Interviewer: The target is a winged helix-turn-helix domain-containing protein from Holdemanella: MLKENIVDDSYLQFQDILLNKKEETLSCKNIKYQLSKYECSILSLLIRSELNTVPIWLVIEKVWQNMVDVDVKTVSLYISYVNRKLKALDSKAYIKFDEENIELCVNI

The starting antibody Fv, numbered sequentially along each chain, is: VH: EVQLVQSGAELKKPGESLKISCKASGYRFTHYWIVWVRQMPGEGLEWMGSINPRDSDTRYSLSFEGRVTFSVDKSTTTAYLQWSSLKVSDSAIYYCARDTSTDDYSSFSQPWGQGTLVTVSS VL: DIVMTQSPSSLSASVGDRVTITCRASQSSIIKVNWYQQKPGKAPKVLIYANRLRRSGIPSRFSGSGSGSHFTLTISSLQPEDFATYYCQEFYYSPPPTFGQGTKVEIK

Predicted complex (target, then binder):
């Protein structure tokens, strides 16, 4: 196990954004915003997922550990929070919400 | 809007081949598995199998393996269900549906196509 | 494979009745269940997914609950348009995602 070659896995990158999971910050173009715990978890899950797409039931399970009072509206609300921060960063990235999945996408 | 539109009803004789289609629109075809479901007259839903349009990875129910073939055409966003030799017992309604499965996770099937009635009689 | 057994296989009820349909898995495990409604001559549609999440546009009289090997769909006040056959479907295990045999709900 080689220490110098192990990349710090607290950072995740997608297009023009960088997520720091340890500090719970989202940055783009040298601008940085603080994320809530849930916002950070949502982005982390999306960046790591194949095709950057995650079913909503899985978001509830991984981010909220399937708390009984968390539903699709809760997810929708937090997606809107993340999207406002992405827009404020002037990022090309955005999260598309449909009633089945969330997807991290790029505006071109 | 997300839609699956299936080809029309078929009247066939035993031993004939058949290929029915399921045209997808309104979403990224390669992001979601396509599921095929049989419903025999007066009976419940049977999962026949699934195909991943991205790489054509195909999963068949044991009851249908070797009896049918699934395929996709990415350029027309269409999935196909095919028999080489129909039997009278293949008379049923066949549905396609979109599944939100990833490699590690399944979900629910929505939307469904309207169904294709296949009647096989002498 | 997990076998999903629904009960009852059919029932007759009046408008306004509370209807409960159960689905039992052959193994007690961490599975999730979807509930579909199918009206005569129509394709199935999902009502409830991942045990308890209601799809958008589905009336609040439909609810799902359960875990382990026992799952229920409840219609709190049966309406005339609820005449249909209802299917549970397990998921979480890799294919096949097995359907229950169905429960036909008839209006008296």
């Amino acid at each position: 196990m080689l220490k110098e070659n192990i990349v710090d896995d607290s950072y995740l990158q997608f297009q023009d954004i960088l997520l720091n999971k340890k500090e719970e910050t989202l940055s783009c173009k040298n601008i940085k915003y603080q994320l809530s715990k849930y916002e950070c978890s949502i982005l982390s899950l999306l960046i790591r997922s194949e095709l950057n797409t995650v079913p909503i039931w899985l978001v509830i399970e991984k981010v909220w550990q399937n708390m009984v009072d968390v539903d699709v509206k809760t997810v929708s609300l937090y997606i809107s929070y993340v999207n406002r921060k992405l827009k404020a960063l002037d990022s090309k990235a955005y999260i598309k919400f449909d009633e089945e999945n969330i997807e991290l996408c790029v505006n071109i | 809007e997300v839609q699956l539109v299936q080809s029309g009803a078929e009247l066939k004789k035993p031993g004939e081949s058949l290929k029915i289609s399921c045209k997808a629109s309104g979403y990224r075809f390669t992001h979601y598995w396509i599921v095929w479901v049989r419903q025999m007259p007066g009976e419940g839903l049977e999962w026949m199998g699934s195909i991943n349009p991205r790489d054509s990875d195909t999963r068949y129910s044991l009851s249908f393996e070797g009896r049918v073939t699934f395929s996709v055409d990415k350029s027309t966003t269409t999935a196909y269900l095919q028999w080489s030799s129909l039997k009278v017992s293949d008379s049923a309604i066949y549905y396609c549906a979109r599944d939100t499965s990833t490699d590690d996770y399944s979900s629910f099937s929505q939307p469904w196509g309207q169904g294709t009635l296949v009647t096989v009689s002498s | 494979d997990i076998v999903m057994t629904q009960s009852p296989s059919s029932l007759s009820a009046s408008v306004g009745d509370r209807v409960t349909i159960t689905c039992r898995a052959s193994q007690s495990s961490i599975i999730k269940v979807n509930w579909y409604q199918q009206k005569p001559g129509k394709a199935p549609k999902v009502l409830i997914y991942a045990n308890r999440l209601r799809r958008s546009g589905i009336p609040s009289r439909f609810s799902g609950s359960g875990s382990g090997s026992h799952f229920t769909l409840t219609i709190s006040s049966l309406q005339p348009e609820d005449f249909a056959t209802y299917y549970c479907q397990e998921f979480y295990y890799s294919p096949p995602p097995t359907f229950g045999q169905g429960t036909k709900v008839e209006i008296k």

Designer: Every structure and outcome here reflects how a prediction model sees the interface, and none is a laboratory measurement.

Interviewer: What happens with heavy-chain tryptophan 33 to tyrosine and light-chain phenylalanine 91 to leucine?

Designer: Predicted binding is greatly reduced against the starting design, our reference. Light-chain Phe91 rests against target Trp57, while heavy-chain Trp33 has no stable partner. The variant cannot be placed reliably, so its contacts are unknown.

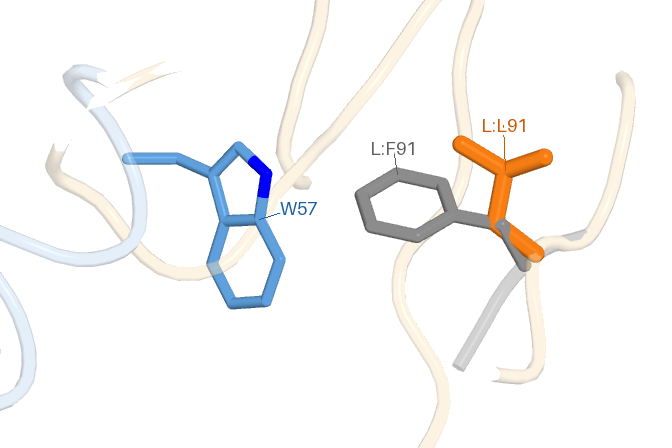
Light-chain phenylalanine 91 to leucine is overlaid on the earlier pose near target Trp57, with the old side chain gray, the new orange and the target blue. The close-ups each come from a single predicted structure, whose polar contacts are dashed; a bond that most other predictions lack is treated as absent in the text.

Interviewer: And light-chain tyrosine 49 to histidine with serine 56 to glutamine?

Designer: The calculation strongly disfavors them. In the reference, light-chain Tyr49 grazes target Ile56, Trp57, Val72 and Glu99, and light-chain Ser56 lies against that glutamate. No dependable arrangement emerges to show which swap matters.

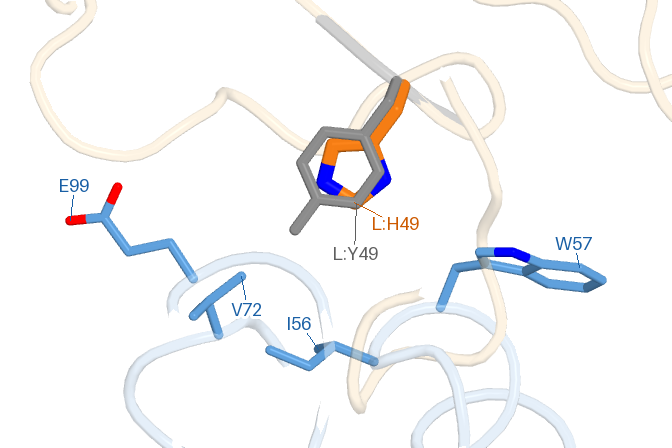
Light-chain tyrosine 49 to histidine is overlaid on the earlier pose beside target Ile56, Trp57, Val72 and Glu99.

Interviewer: What about heavy-chain tyrosine 105 to leucine, with light-chain alanine 50 to phenylalanine and arginine 52 to lysine?

Designer: The modelled interaction gets much weaker, with no settled pose. Heavy-chain Tyr105 and light-chain Ala50 normally touch target Trp57, where phenylalanine may be too bulky. Light-chain Arg52 hydrogen-bonds to target Asn66 and nearby backbone, a network lysine may not reproduce.

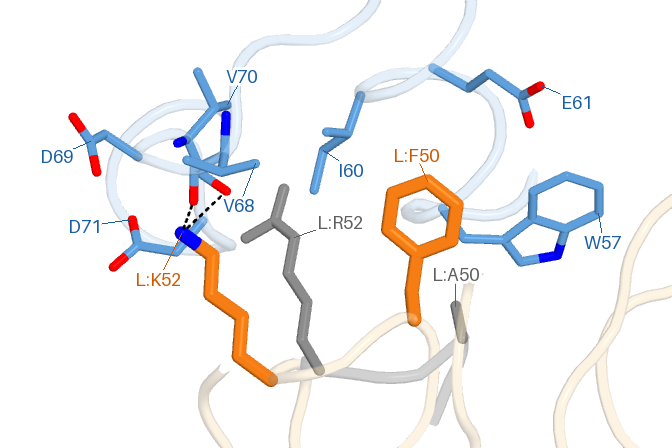
Light-chain arginine 52 to lysine and alanine 50 to phenylalanine appear with target residues including Trp57, Ile60 and Val68.

Interviewer: How do heavy-chain phenylalanine 108 to asparagine and light-chain arginine 52 to isoleucine fare?

Designer: They are predicted to weaken binding greatly. The ring lying against target Glu100 disappears, and isoleucine's side chain cannot donate arginine's hydrogen bonds. Either loss could matter, but the variant's placement is uncertain.

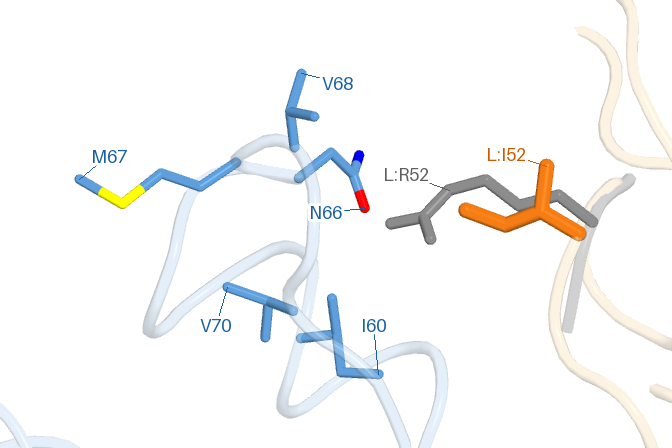
Light-chain arginine 52 to isoleucine appears with target Ile60, Asn66, Met67, Val68 and Val70.

Interviewer: And heavy-chain tyrosine 32 to threonine with phenylalanine 108 to histidine?

Designer: Predicted binding is sharply reduced, without a trustworthy pose. Heavy-chain Tyr32 both touches and hydrogen-bonds to target Asn101, and threonine may be too short to do so. Histidine also puts a more polar ring where phenylalanine meets target Glu100.

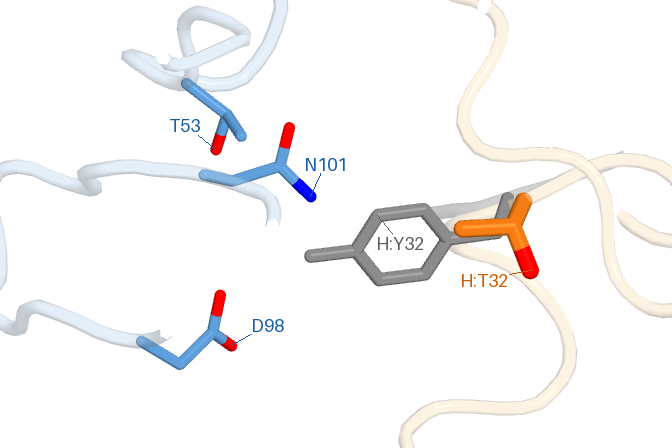
Heavy-chain tyrosine 32 to threonine is shown with target Thr53, Asp98 and Asn101.

Interviewer: What about heavy-chain tryptophan 33 to tyrosine and aspartate 103 to arginine, plus light-chain phenylalanine 91 to leucine?

Designer: This is predicted to strengthen binding and becomes the reference. Only heavy-chain Arg103 separates it from the first variant, so that swap makes the difference in this background. The old aspartate sits close to target Glu50, pairing negative charges. Arginine hardly reaches that glutamate, suggesting relief of repulsion rather than a new salt bridge.

The antibody also shifts. Heavy-chain Tyr33 hydrogen-bonds to target Glu50 and leans on target Leu51, while light-chain Leu91 keeps contact with target Trp57. Heavy-chain Arg28 trades its salt bridge with target Glu103 for packing against target Cys105.

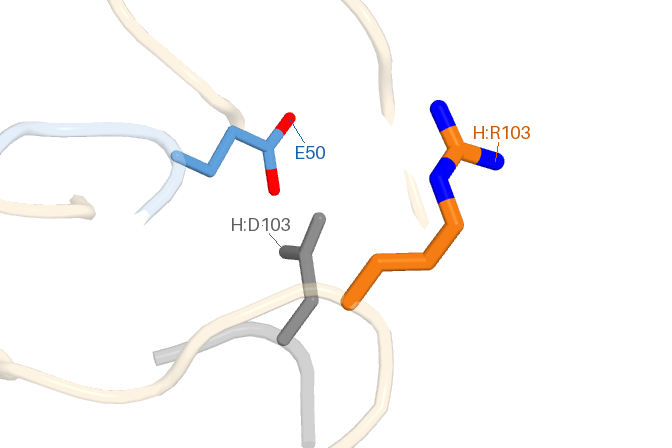
Heavy-chain aspartate 103 to arginine is shown beside target Glu50.

Interviewer: What comes of heavy-chain tyrosine 33 to isoleucine, with light-chain leucine 91 to glutamine and tyrosine 93 to asparagine?

Designer: The modelled interaction gets weaker. The pose moves, heavy-chain Ile33 loses tyrosine's hold on target Glu50 and Leu51, and polar light-chain Gln91 only skims target Trp57. Both losses plausibly contribute. Light-chain position 93 has no lasting contact either way.

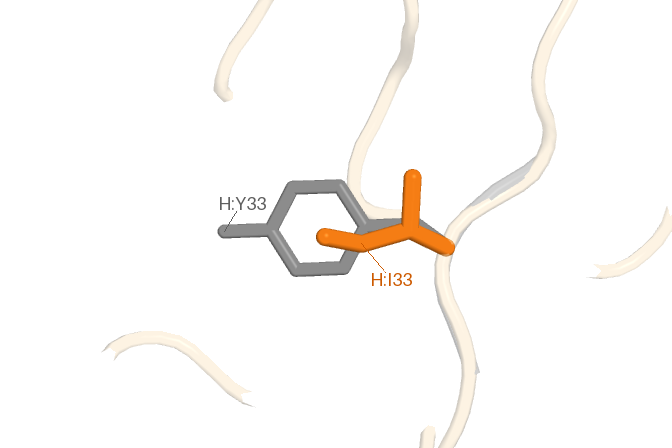
Heavy-chain tyrosine 33 to isoleucine is shown with the old binder overlaid on the new pose and no target residue close enough to draw.

Interviewer: And heavy-chain aspartate 104 to asparagine and tyrosine 105 to phenylalanine, with light-chain arginine 55 to phenylalanine?

Designer: Predicted binding is greatly reduced. In a shifted pose, heavy-chain Phe105 gains contact with target Trp57 and Leu58, while heavy-chain position 104 stays unengaged. Light-chain Phe55 still touches target Glu100 but cannot form arginine's salt bridge, a loss that may outweigh the added packing.

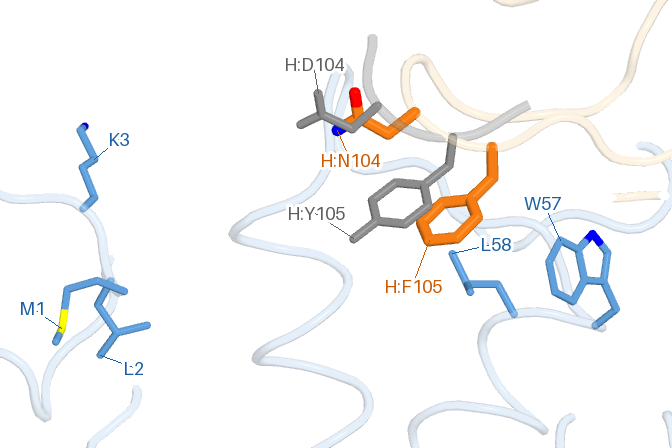
Heavy-chain tyrosine 105 to phenylalanine and aspartate 104 to asparagine appear with target residues including Trp57 and Leu58.

Interviewer: How about heavy-chain arginine 28 to histidine and arginine 54 to methionine?

Designer: The calculation strongly disfavors the pair. Heavy-chain Met54 keeps packing against target Leu51 but loses hydrogen bonds to target Asn52 and the backbone of Glu50 and Leu51. That loop seems to need donors as well as bulk. However, heavy-chain His28 also exchanges target Tyr94 and Cys105 for a hydrogen bond to Glu103, so the cause is unresolved.

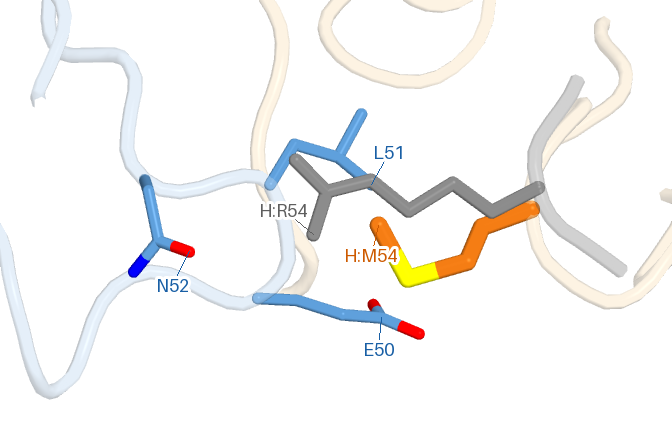
Heavy-chain arginine 54 to methionine appears beside target Glu50, Leu51 and Asn52.

Interviewer: And heavy-chain arginine 28 to tryptophan with tyrosine 33 to phenylalanine?

Designer: The modelled interaction gets far weaker, and no reliable pose remains. Phenylalanine lacks the hydroxyl for bonding to target Glu50, while rigid tryptophan may fit poorly where arginine reaches target Tyr94 and Cys105.

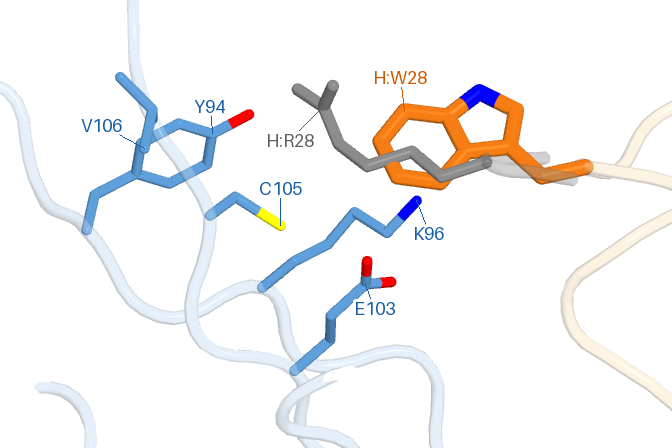
Heavy-chain arginine 28 to tryptophan is shown with target residues including Tyr94, Glu103 and Cys105.

Interviewer: What about heavy-chain asparagine 52 to tyrosine and light-chain tyrosine 49 to tryptophan?

Designer: They are predicted to weaken binding severely. Heavy-chain Asn52 brushes target Glu50 and Leu51, and light-chain Tyr49 sits against target Trp57. Both replacements are larger, so crowding is plausible, though there is no credible pose to confirm it.

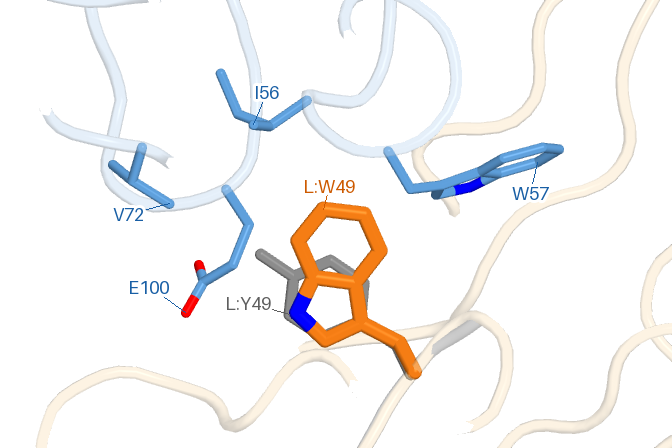
Light-chain tyrosine 49 to tryptophan is overlaid on the earlier pose near target Ile56, Trp57, Val72 and Glu100.

Interviewer: And heavy-chain histidine 31 to serine and tyrosine 105 to isoleucine, with light-chain leucine 91 to tyrosine?

Designer: Predicted binding is reduced. Heavy-chain Ser31 keeps its backbone hydrogen bond to target Thr53 and gains a bond to Glu103, but loses histidine's bonds to target Thr53 and the Leu51 backbone. Heavy-chain Tyr32 also releases target Glu103. Heavy-chain Ile105 gains packing against target Trp57 and Leu58, and light-chain Tyr91 stays against that tryptophan, apparently without compensating.

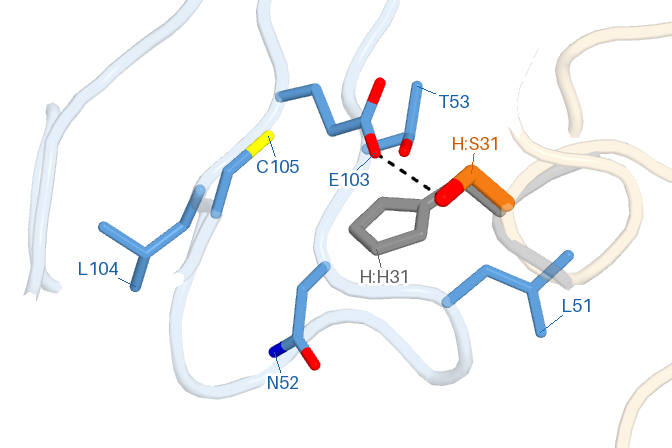
Heavy-chain histidine 31 to serine appears with target residues including Leu51, Thr53 and Glu103.

Interviewer: How do heavy-chain threonine 30 to serine and phenylalanine 108 to leucine fare?

Designer: Predicted binding is improved, and both enter the reference. Heavy-chain Ser30 grazes target Leu51 as threonine does, and heavy-chain Leu108 preserves the packing against target Glu100. The contacts do not explain the gain.

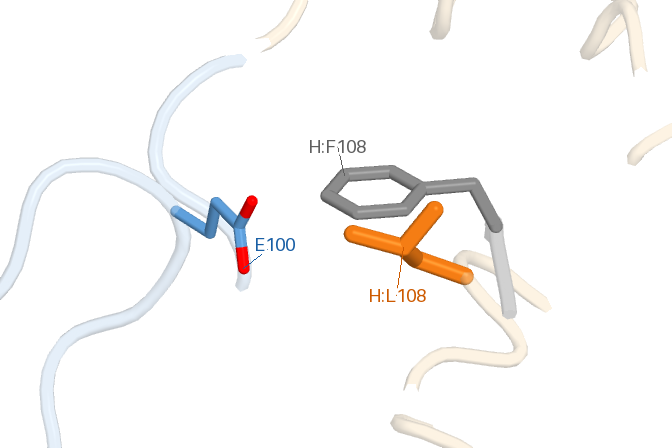
Heavy-chain phenylalanine 108 to leucine is shown beside target Glu100.

Interviewer: What about heavy-chain glutamine 110 to glycine and light-chain tyrosine 92 to leucine?

Designer: The calculation favors this variant, making it the reference. Glycine gives up a hydrogen bond to target Glu100, but light-chain Tyr49 now touches and hydrogen-bonds to that glutamate, and heavy-chain Thr100 gains contact with target Val54. Removing a side chain may let neighbors settle closer. Light-chain position 92 has no steady partner before or after, though it could contribute indirectly.

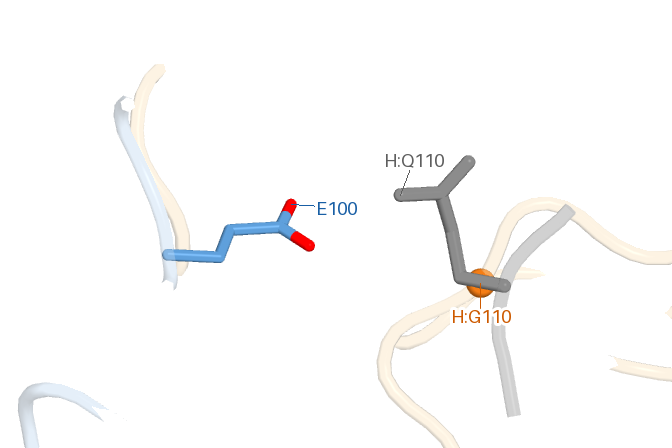
Heavy-chain glutamine 110 to glycine appears beside target Glu100.

Interviewer: And heavy-chain serine 30 to glycine and serine 107 to valine, with light-chain arginine 52 to lysine?

Designer: The modelled interaction gets weaker. Heavy-chain Val107 still meets target Trp57 but has no hydroxyl to hydrogen-bond with it, and light-chain Lys52 loses the bond to target Asn66. These polar losses are the likelier causes, since heavy-chain position 30 only skims target Leu51 either way.

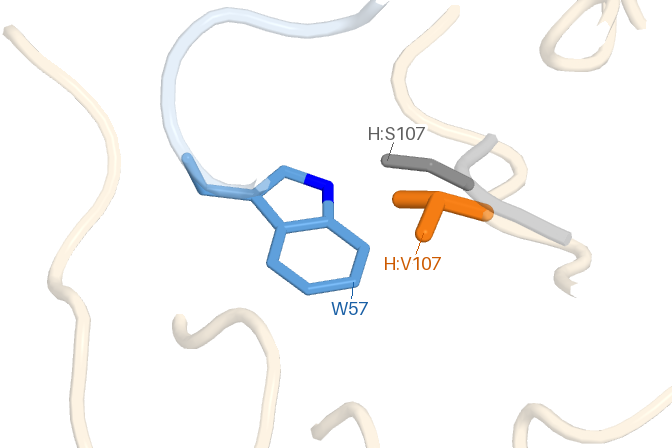
Heavy-chain serine 107 to valine is shown with target Trp57.

Interviewer: What happens with heavy-chain threonine 100 to asparagine, plus light-chain arginine 52 to glutamate and leucine 53 to isoleucine?

Designer: Predicted binding is greatly reduced, and the placement becomes unreliable. Heavy-chain Thr100 nestles against target Thr53, Val54 and Pro55 while hydrogen-bonding to target Asn101, a mixed role asparagine may fill poorly. The light-chain swaps reverse the charge facing target Asn66 and alter the branching against target Trp57.

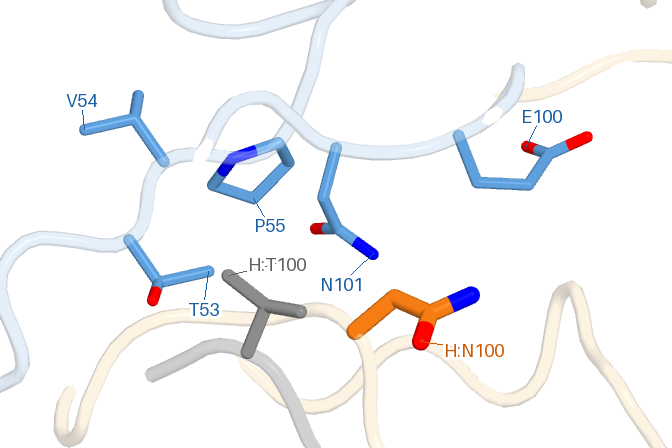
Heavy-chain threonine 100 to asparagine appears with target Thr53, Val54, Pro55, Glu100 and Asn101.

Interviewer: And heavy-chain tyrosine 32 to histidine with proline 53 to leucine?

Designer: They are strongly disfavored by the calculation. Heavy-chain Tyr32 spans target Thr53, Asn101 and Glu103, and heavy-chain Pro53 rests on target Leu51. The antibody shifts, and neither replacement holds a steady contact. Tyrosine's reach and proline's rigidity may both matter.

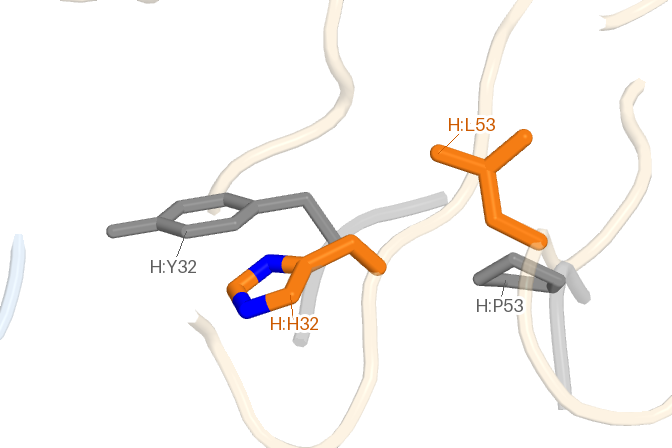
Heavy-chain tyrosine 32 to histidine and proline 53 to leucine are shown with the old binder overlaid on the new pose and no target residue within drawing range.

Interviewer: What about heavy-chain tyrosine 33 to tryptophan and glycine 110 to aspartate?

Designer: The modelled interaction gets much weaker, with no dependable pose. Tryptophan removes the hydroxyl that bonds to target Glu50, and aspartate may repel target Glu100. The starting design accommodates heavy-chain Trp33, so that residue need not prevent docking by itself.

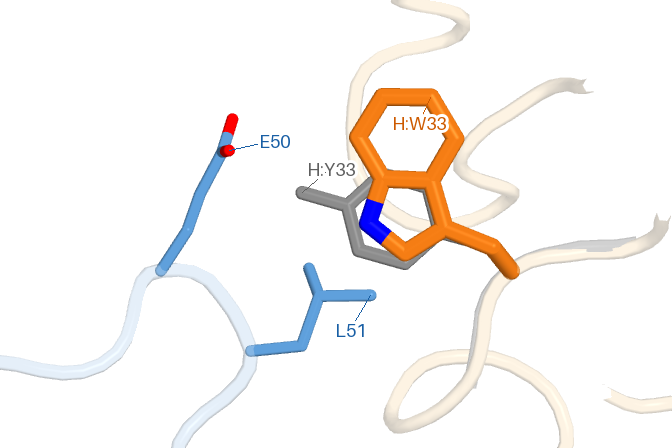
Heavy-chain tyrosine 33 to tryptophan is overlaid on the earlier pose beside target Glu50 and Leu51.

Interviewer: Which design comes out best overall?

Designer: The one carrying heavy-chain Ser30, Tyr33, Arg103, Leu108 and Gly110 with light-chain Leu91 and Leu92. Its predicted binding is greatly improved over the start, and its interface is modelled with confidence. Its sequence is: VH: EVQLVQSGAELKKPGESLKISCKASGYRFSHYYIVWVRQMPGEGLEWMGSINPRDSDTRYSLSFEGRVTFSVDKSTTTAYLQWSSLKVSDSAIYYCARDTSTRDYSSLSGPWGQGTLVTVSS VL: DIVMTQSPSSLSASVGDRVTITCRASQSSIIKVNWYQQKPGKAPKVLIYANRLRRSGIPSRFSGSGSGSHFTLTISSLQPEDFATYYCQELLYSPPPTFGQGTKVEIK

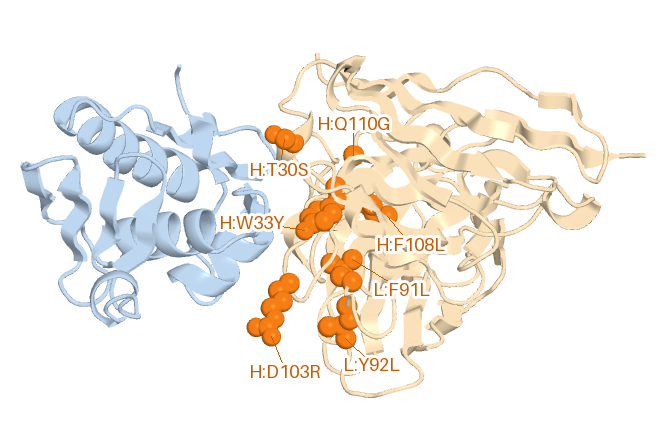
The whole final complex shows the target in pale blue and the binder in pale orange, with side chains that differ from the start as orange spheres.

Interviewer: So what does this target want from a binder?

Designer: The predictions favor nonpolar packing around target Trp57, supplied by light-chain Tyr49, Ala50, Leu53 and Leu91, with a hydrogen bond from heavy-chain Ser107. They also favor positive partners for acidic residues: light-chain Lys32 for target Glu61 and light-chain Arg55 for target Glu100.

Elsewhere, they favor side chains that both pack and hydrogen-bond. Heavy-chain Tyr33 and Arg54 hold the target loop from Glu50 to Asn52, while heavy-chain Arg28, His31, Tyr32 and Thr100 cover the neighboring strands. Light-chain Arg52 adds a bond to target Asn66.

The calculations suggest avoiding negative charge at heavy-chain positions 103 and 110, extra bulk at light-chain positions 49 and 50, and trading those polar contacts for hydrophobic packing alone. Because the swaps come in groups, most of these preferences remain inferences.